# Mutating a nanobody against a Trichinella RRM protein

The target is an RRM domain-containing protein from *Trichinella pseudospiralis*.

Target sequence: MERQGYDTVVLIDLRSSMNELELSAICSQFGRVMLCEIVDDLPKIGIVSMENSKEASALLQSKKMRSICEFCVPLSQEGGQNI

Starting nanobody, numbered sequentially along the chain: QVQLQESGGGLVAAGGSLRLSCAASGNLSDLLLVGWYRQAPGKERELVASITNGDVTNYADSVKGRFTISRDNAKNTVYLAMASLKPEDTAVYYCAALRRRPGYDPYSRRGYKLYWGQGTQVTVSS

The two are predicted to dock like this:
Amino acid sequence: MERQGYDTVVLIDLRSSMNELELSAICSQFGRVMLCEIVDDLPKIGIVSMENSKEASALLQSKKMRSICEFCVPLSQEGGQNI
Amino acid sequence: QVQLQESGGGLVAAGGSLRLSCAASGNLSDLLLVGWYRQAPGKERELVASITNGDVTNYADSVKGRFTISRDNAKNTVYLAMASLKPEDTAVYYCAALRRRPGYDPYSRRGYKLYWGQGTQVTVSS
Repeated sequence: MERQGYDTVVLIDLRSSMNELELSAICSQFGRVMLCEIVDDLPKIGIVSMENSKEASALLQSKKMRSICEFCVPLSQEGGQNI
Repeated sequence: QVQLQESGGGLVAAGGSLRLSCAASGNLSDLLLVGWYRQAPGKERELVASITNGDVTNYADSVKGRFTISRDNAKNTVYLAMASLKPEDTAVYYCAALRRRPGYDPYSRRGYKLYWGQGTQVTVSS
């Protein structure tokens, strides 16, 4: 985590009943949600971008997020950050 | 477009080992996340292991200590080394990869796409 920030996380194996509205509401507890999308259905994989890296880090470390998905994985912003 | 091709499946006795390969078209470094999933008959598809383009790995509890995910950028291939195989590991194993879609703004909808391989059968006999 040192010297690199991330604002986007991948949520792997969300519950089958999860939808984008519910996921966005859960994530908004950590700050402003800039993107919330479920990109596949079986398994359910979510992409969530927060306003800043502090909010994304809080989401990643949250016990609440671990209760709703198997893995919460930060995405590298290498391509977007190097321009 | 990303094409993924799994290989290395087969029949093996319990306690044995196999190594699965997932060959990707294009540059493996462009894939943000590559995961191995499996689906046994009558069960839902489940994540087994994943690796990011930053080499962060994750494993399902059922395979920790027995399976290892790795990647070789020179060969454009992600591997799943499976050891101490059990009959309950019997499944079709799928490779999946997440990529940022070219030409999309990083934070717009539909900016990411998941690609799937066709699967390879692993059968572990007792």

All structures and binding changes here are computer predictions, not measurements.

## L31F/Y112L

The L31F/Y112L variant is predicted to be a weaker binder than the starting design, which remains the current lead. In CDR3, Tyr112 rests against the target's Leu35 and Ile47, while the smaller leucine reaches only Ile47. The binder's Tyr107 also leaves target Ser49. Position 31, in CDR1, makes no consistent contact with either side chain.

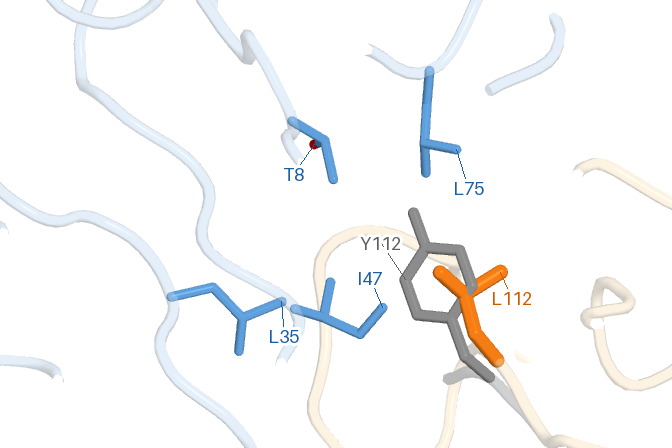
Y112L near target Leu35 and Ile47, with the old side chain gray, the new one orange and target residues blue. Each close-up shows one of several predicted models, with close polar atoms joined by dashes; the text goes by what most predictions agree on, which may be fewer bonds.

## Y59L/Y112I

Under Y59L/Y112I, predicted binding is much worse. Tyr59 in CDR2 only grazes the target's Phe71, whereas Tyr112 covers hydrophobic strand residues. The variant cannot be placed reliably on the target, and either lost ring could be responsible.

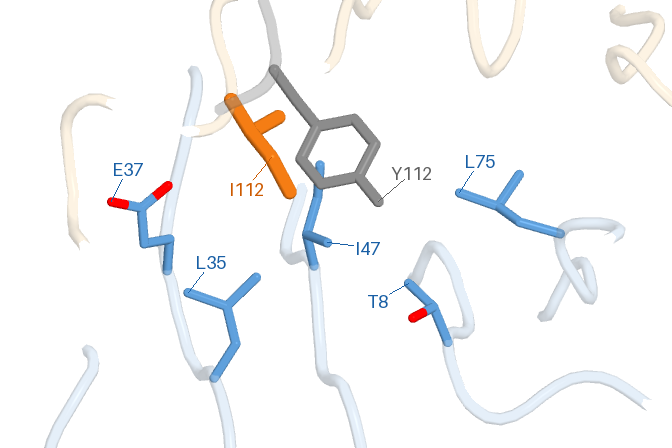
Y112I with target Leu35, Glu37 and Ile47.

## Y112L

After Y112L alone, the binder likely binds far more loosely, and no dependable complex emerges. Leucine is hydrophobic too, so the Leu35 and Ile47 patch on the target seems to need the reach or flat face of a ring. The contacts do not explain why this mutation fares less badly alongside L31F.

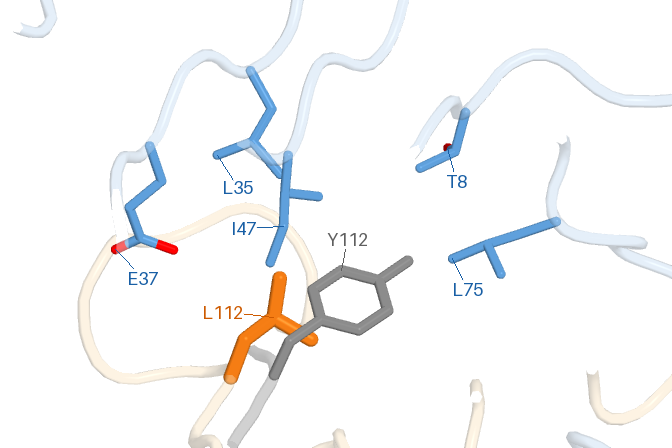
Y112L beside target Leu35, Ile47 and Leu75.

## R109Y/R110F

In this binder, R109Y/R110F is expected to reduce binding sharply. In the lead's CDR3, Arg109 forms a salt bridge with the target's helical Glu20 and a hydrogen bond to its Cys36 backbone, while Arg110 makes a backbone hydrogen bond with target Glu37. The variant's placement is uncertain, plausibly because this acidic patch is left without either positive charge.

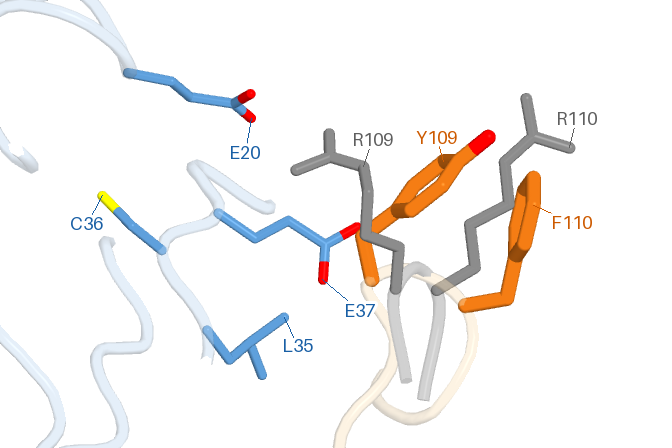
R109Y/R110F laid onto the earlier design's pose, near target Glu20, Cys36 and Glu37.

## L98P

Carrying L98P, the binder is predicted to bind far worse than the current lead. Leu98, near the start of CDR3, leans on the target's Ile47. Proline is shorter and restricts the backbone, which may be why the model finds no convincing complex.

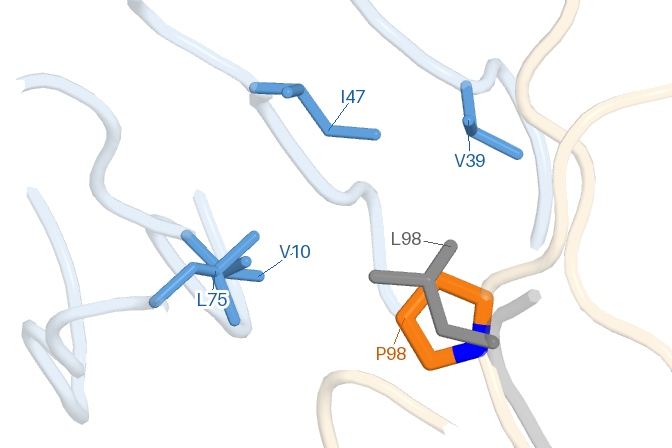
L98P with target Val10, Val39 and Ile47.

## T52V/S108W

The T52V/S108W variant is modelled as roughly equivalent to the current lead and is not carried forward. In CDR2, Val52 sits against the target's Val73, which threonine only brushed. In CDR3, Ser108 skims target Leu35, but tryptophan finds no lasting partner.

The binder repositions, bringing its Asn53 against the target's Pro74–Ser76 stretch. It gives up the Leu98 contact with target Ile47, the Tyr107 contact with Ser49 and the Arg109 salt bridge, so gains and losses may cancel.

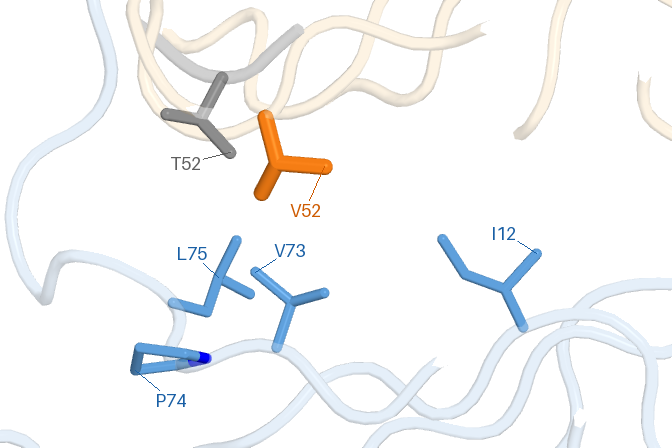
T52V near target Val73, Pro74 and Leu75.

## L98W

Under L98W, computed binding is far worse, with no trustworthy arrangement of the two proteins. Tryptophan is probably too bulky for the space beside the target's Ile47. Together with the proline result, this suggests that position 98 needs a close fit.

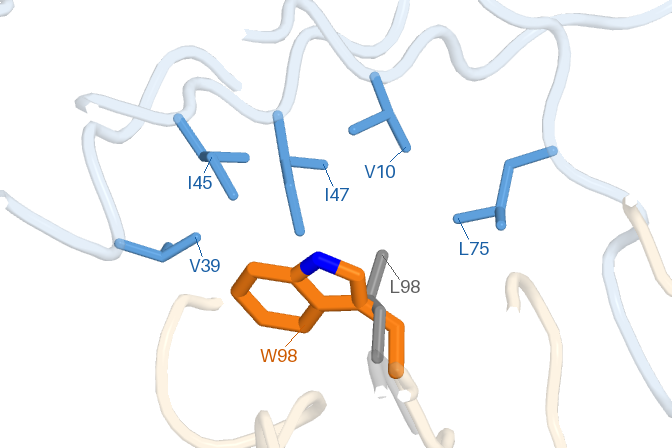
L98W among target Val10, Val39, Ile45 and Ile47.

## N58P/Y112F

After N58P/Y112F, the binder likely binds much tighter, and this variant becomes the current lead. In CDR2, Asn58 touches the target's Phe71, and the nonpolar proline ring reaches Val73 as well. Phe112 keeps tyrosine's contacts with target Leu35 and Ile47, and adds packing and a backbone hydrogen bond with Glu37.

The binder settles differently: its Thr52 meets target Val73 and Leu75, and its Asn53 hydrogen-bonds to the Ser76 backbone. Arg109 releases target Glu20 and Cys36, and Tyr107 leaves Ser49. Both mutations put less polar side chains on hydrophobic surface, a plausible benefit, but neither is tested alone.

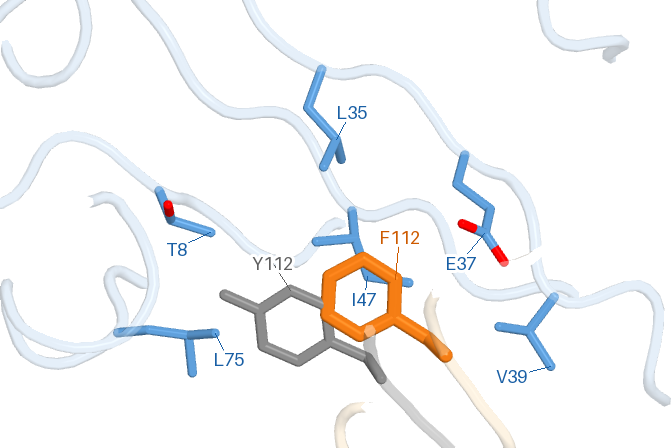
Y112F with target Leu35, Glu37 and Ile47.

## R110F

In this binder, R110F greatly reduces predicted binding. In the new lead, Arg110 forms salt bridges with the target's Glu20 and Glu37 and hydrogen-bonds to its Ile38 backbone. Phenylalanine manages only a backbone hydrogen bond with Glu37.

The binder moves, and its Gly111 and Phe112 lose their hold on that glutamate. Arg109 returns to target Glu20, but apparently cannot stand in for Arg110.

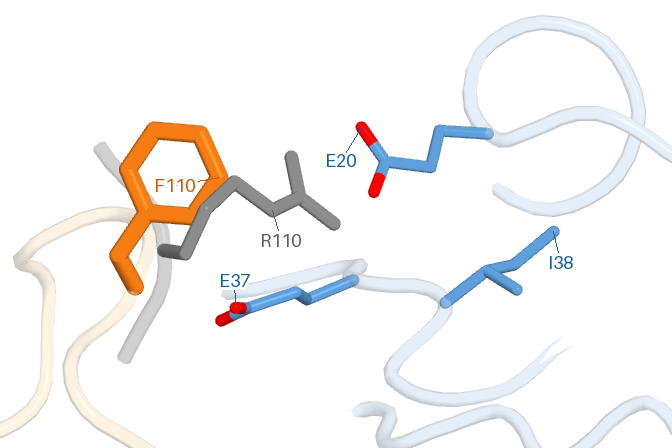
R110F near target Glu20, Glu37 and Ile38.

## N53L

Carrying N53L, the binder is expected to bind worse than the current lead. Asn53 lies against the target's loop residue Ser76 and hydrogen-bonds to its backbone. Leucine's side chain cannot form that bond and hardly reaches the serine, suggesting that this spot prefers a polar group. The binder's Thr52 also loses target Leu75, and its Leu33 loses Val10.

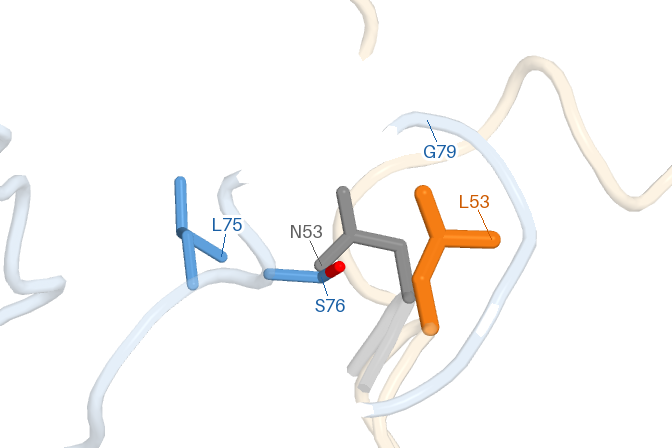
N53L beside target Leu75 and Ser76.

## G54L/G111Y

The G54L/G111Y variant is predicted to bind about as well as the current lead, which stays in place. In CDR2, Gly54 only skirts the target's Ser76, while leucine contacts Tyr6, Pro74, Leu75 and Ser76. In CDR3, Tyr111 keeps glycine's backbone hydrogen bond with target Glu37 and adds Leu35.

As the binder adjusts, its Leu114 gains target Val39 and its Thr52 loses Leu75. The contacts leave it unclear why the extra packing brings no gain.

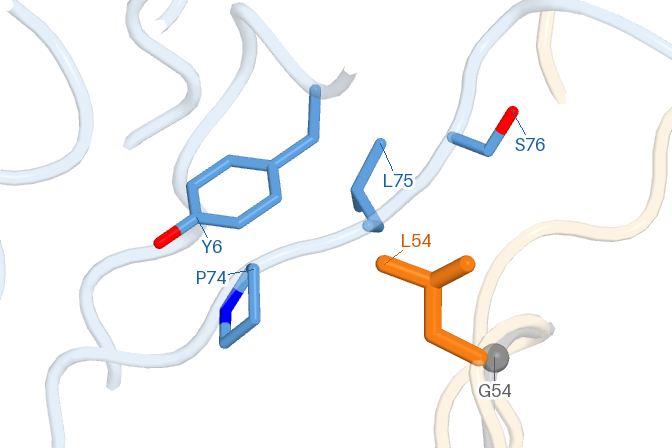
G54L with target Tyr6, Pro74, Leu75 and Ser76.

## V56R/L114E

Under V56R/L114E, modelled binding is much worse, and no reliable complex forms. Val56 in CDR2 normally nestles against the target's Val73 and Pro74, and Leu114 in CDR3 against Ile45. Arginine may suit the first hydrophobic patch poorly, and glutamate may be repelled by target Asp41. Their effects cannot be separated here.

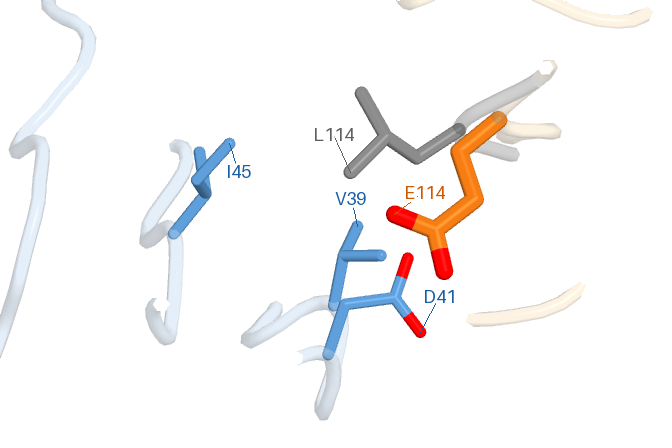
L114E laid onto the earlier design's pose, near target Val39, Asp41 and Ile45.

## S50R

After S50R, the binder likely binds far more loosely. Ser50 in CDR2 makes only glancing contact with the target's Ile12. A long, charged arginine probably cannot fit against that hydrophobic strand, though the predicted complex is too uncertain to show a specific clash.

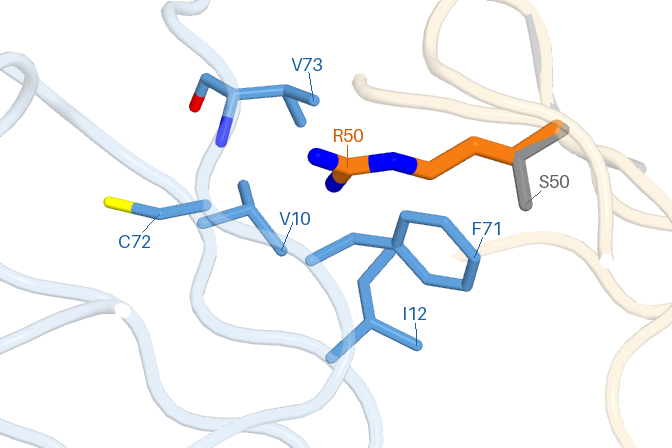
S50R laid onto the earlier design's pose, near target Ile12, Phe71 and Val73.

## R110D

In this binder, R110D is predicted to reduce binding. Aspartate makes a backbone hydrogen bond with the target's Glu37, but loses arginine's salt bridges and puts a like charge beside that glutamate. The binder slides, Arg109 picks up target Glu20, and Thr52 and Val56 leave target Val73.

Losing arginine's interactions is the likely cost shared with R110F. The contacts do not explain why aspartate is the milder replacement.

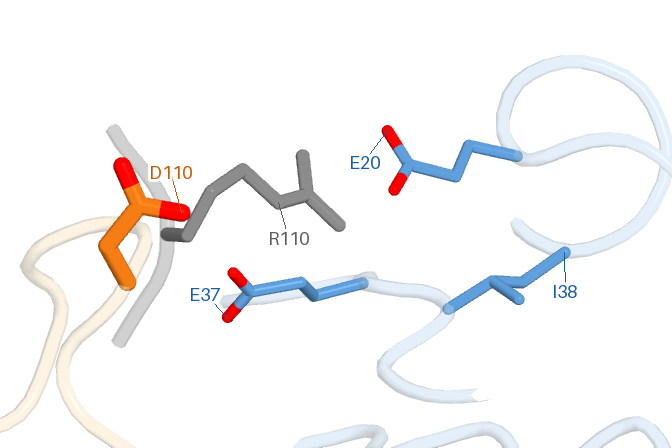
R110D near target Glu20, Glu37 and Ile38.

## L32T/F112Y

Carrying L32T/F112Y, the binder is computed to bind far worse than the current lead. Leu32 in CDR1 presses against the target's Leu75, which the shorter threonine scarcely reaches. Tyr112 keeps target Ile47 and meets Leu75, but abandons Leu35 and Glu37.

In the altered arrangement, the binder's Thr52 and Asn53 also lose their grip on target Val73, Leu75 and Ser76. Either the smaller side chain or the restored hydroxyl could drive the rearrangement.

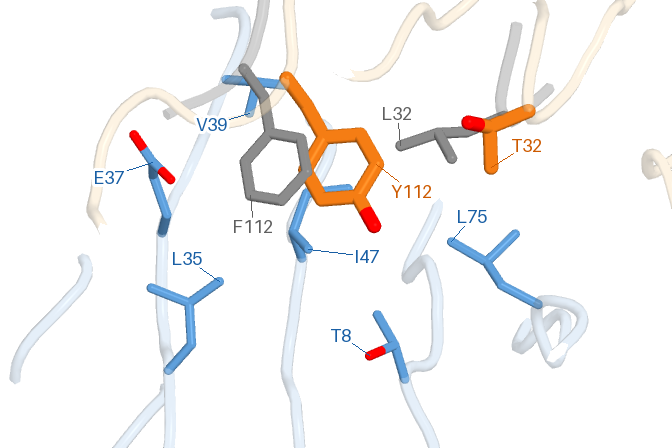
F112Y and L32T with target Leu35, Glu37, Ile47 and Leu75.

## L98Y/F112Y

The L98Y/F112Y variant is predicted to be a much weaker binder than the current lead, with no clear docking position. Leu98 and Phe112 both touch the target's Ile47, so the mutations may crowd that hydrophobic spot with extra bulk and hydroxyl groups. This fits the earlier results at position 98, although Tyr112 may contribute too.

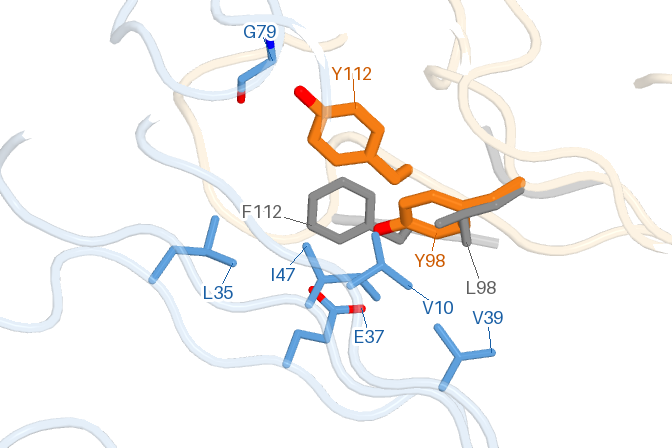
F112Y and L98Y laid onto the earlier design's pose, near target Leu35, Glu37 and Ile47.

## L114R

Under L114R, predicted binding is better, and this variant becomes the current lead. Arginine preserves leucine's contact with the target's Ile45. It also lies along Asp41, forms a salt bridge with it and hydrogen-bonds to the backbone of Asp41 and Pro43.

The binder's framework Trp116 gains a hydrogen bond to target Asp41, and its Leu33 trades Val10 for Ile12. Arginine seems to suit this boundary, with its aliphatic stem on the hydrophobic strand and its charged tip at the acidic loop.

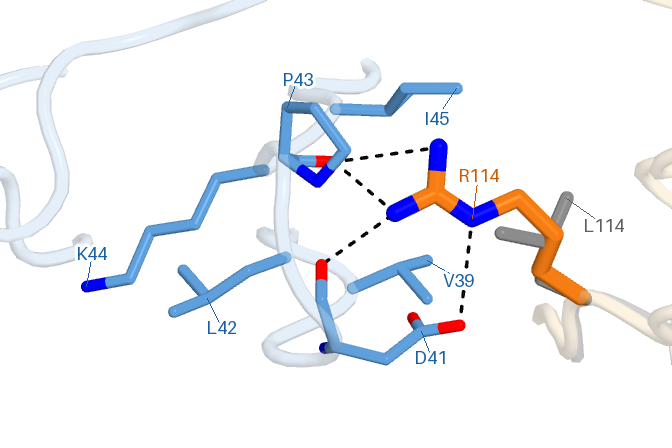
L114R with target Asp41, Pro43 and Ile45.

## What this target wants from a binder

The best design carries N58P/Y112F/L114R. It has a confidently modelled interface and is predicted to bind far better than the starting nanobody.

Final sequence: QVQLQESGGGLVAAGGSLRLSCAASGNLSDLLLVGWYRQAPGKERELVASITNGDVTPYADSVKGRFTISRDNAKNTVYLAMASLKPEDTAVYYCAALRRRPGYDPYSRRGFKRYWGQGTQVTVSS

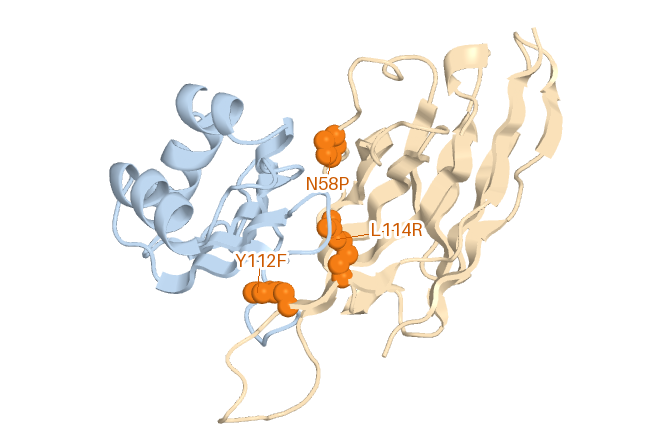
The whole final complex, with the target pale blue, the binder pale orange and side chains that differ from the start as orange spheres.

The predictions favor close-fitting nonpolar side chains over the target's strands. Binder position 112 does best with a ring over target Leu35 and Ile47, and position 98 with leucine beside Ile47. Phe112 and Pro58, which covers target Phe71 and Val73, are supported as a pair. The binder's Leu32 and Val56 extend the packing to target Leu75 and Pro74, though neither is tested alone.

Around that hydrophobic center, the predictions favor polar partners: binder Arg110 for target Glu20 and Glu37, Arg114 for Asp41, and Asn53 for the Ser76 backbone.

They argue against proline or a large ring at binder position 98, leucine at 112 or 53, arginine at 50, and replacing Arg110. Added bulk at 54, 108 and 111 is tolerated in the combinations tried, but brings no predicted gain.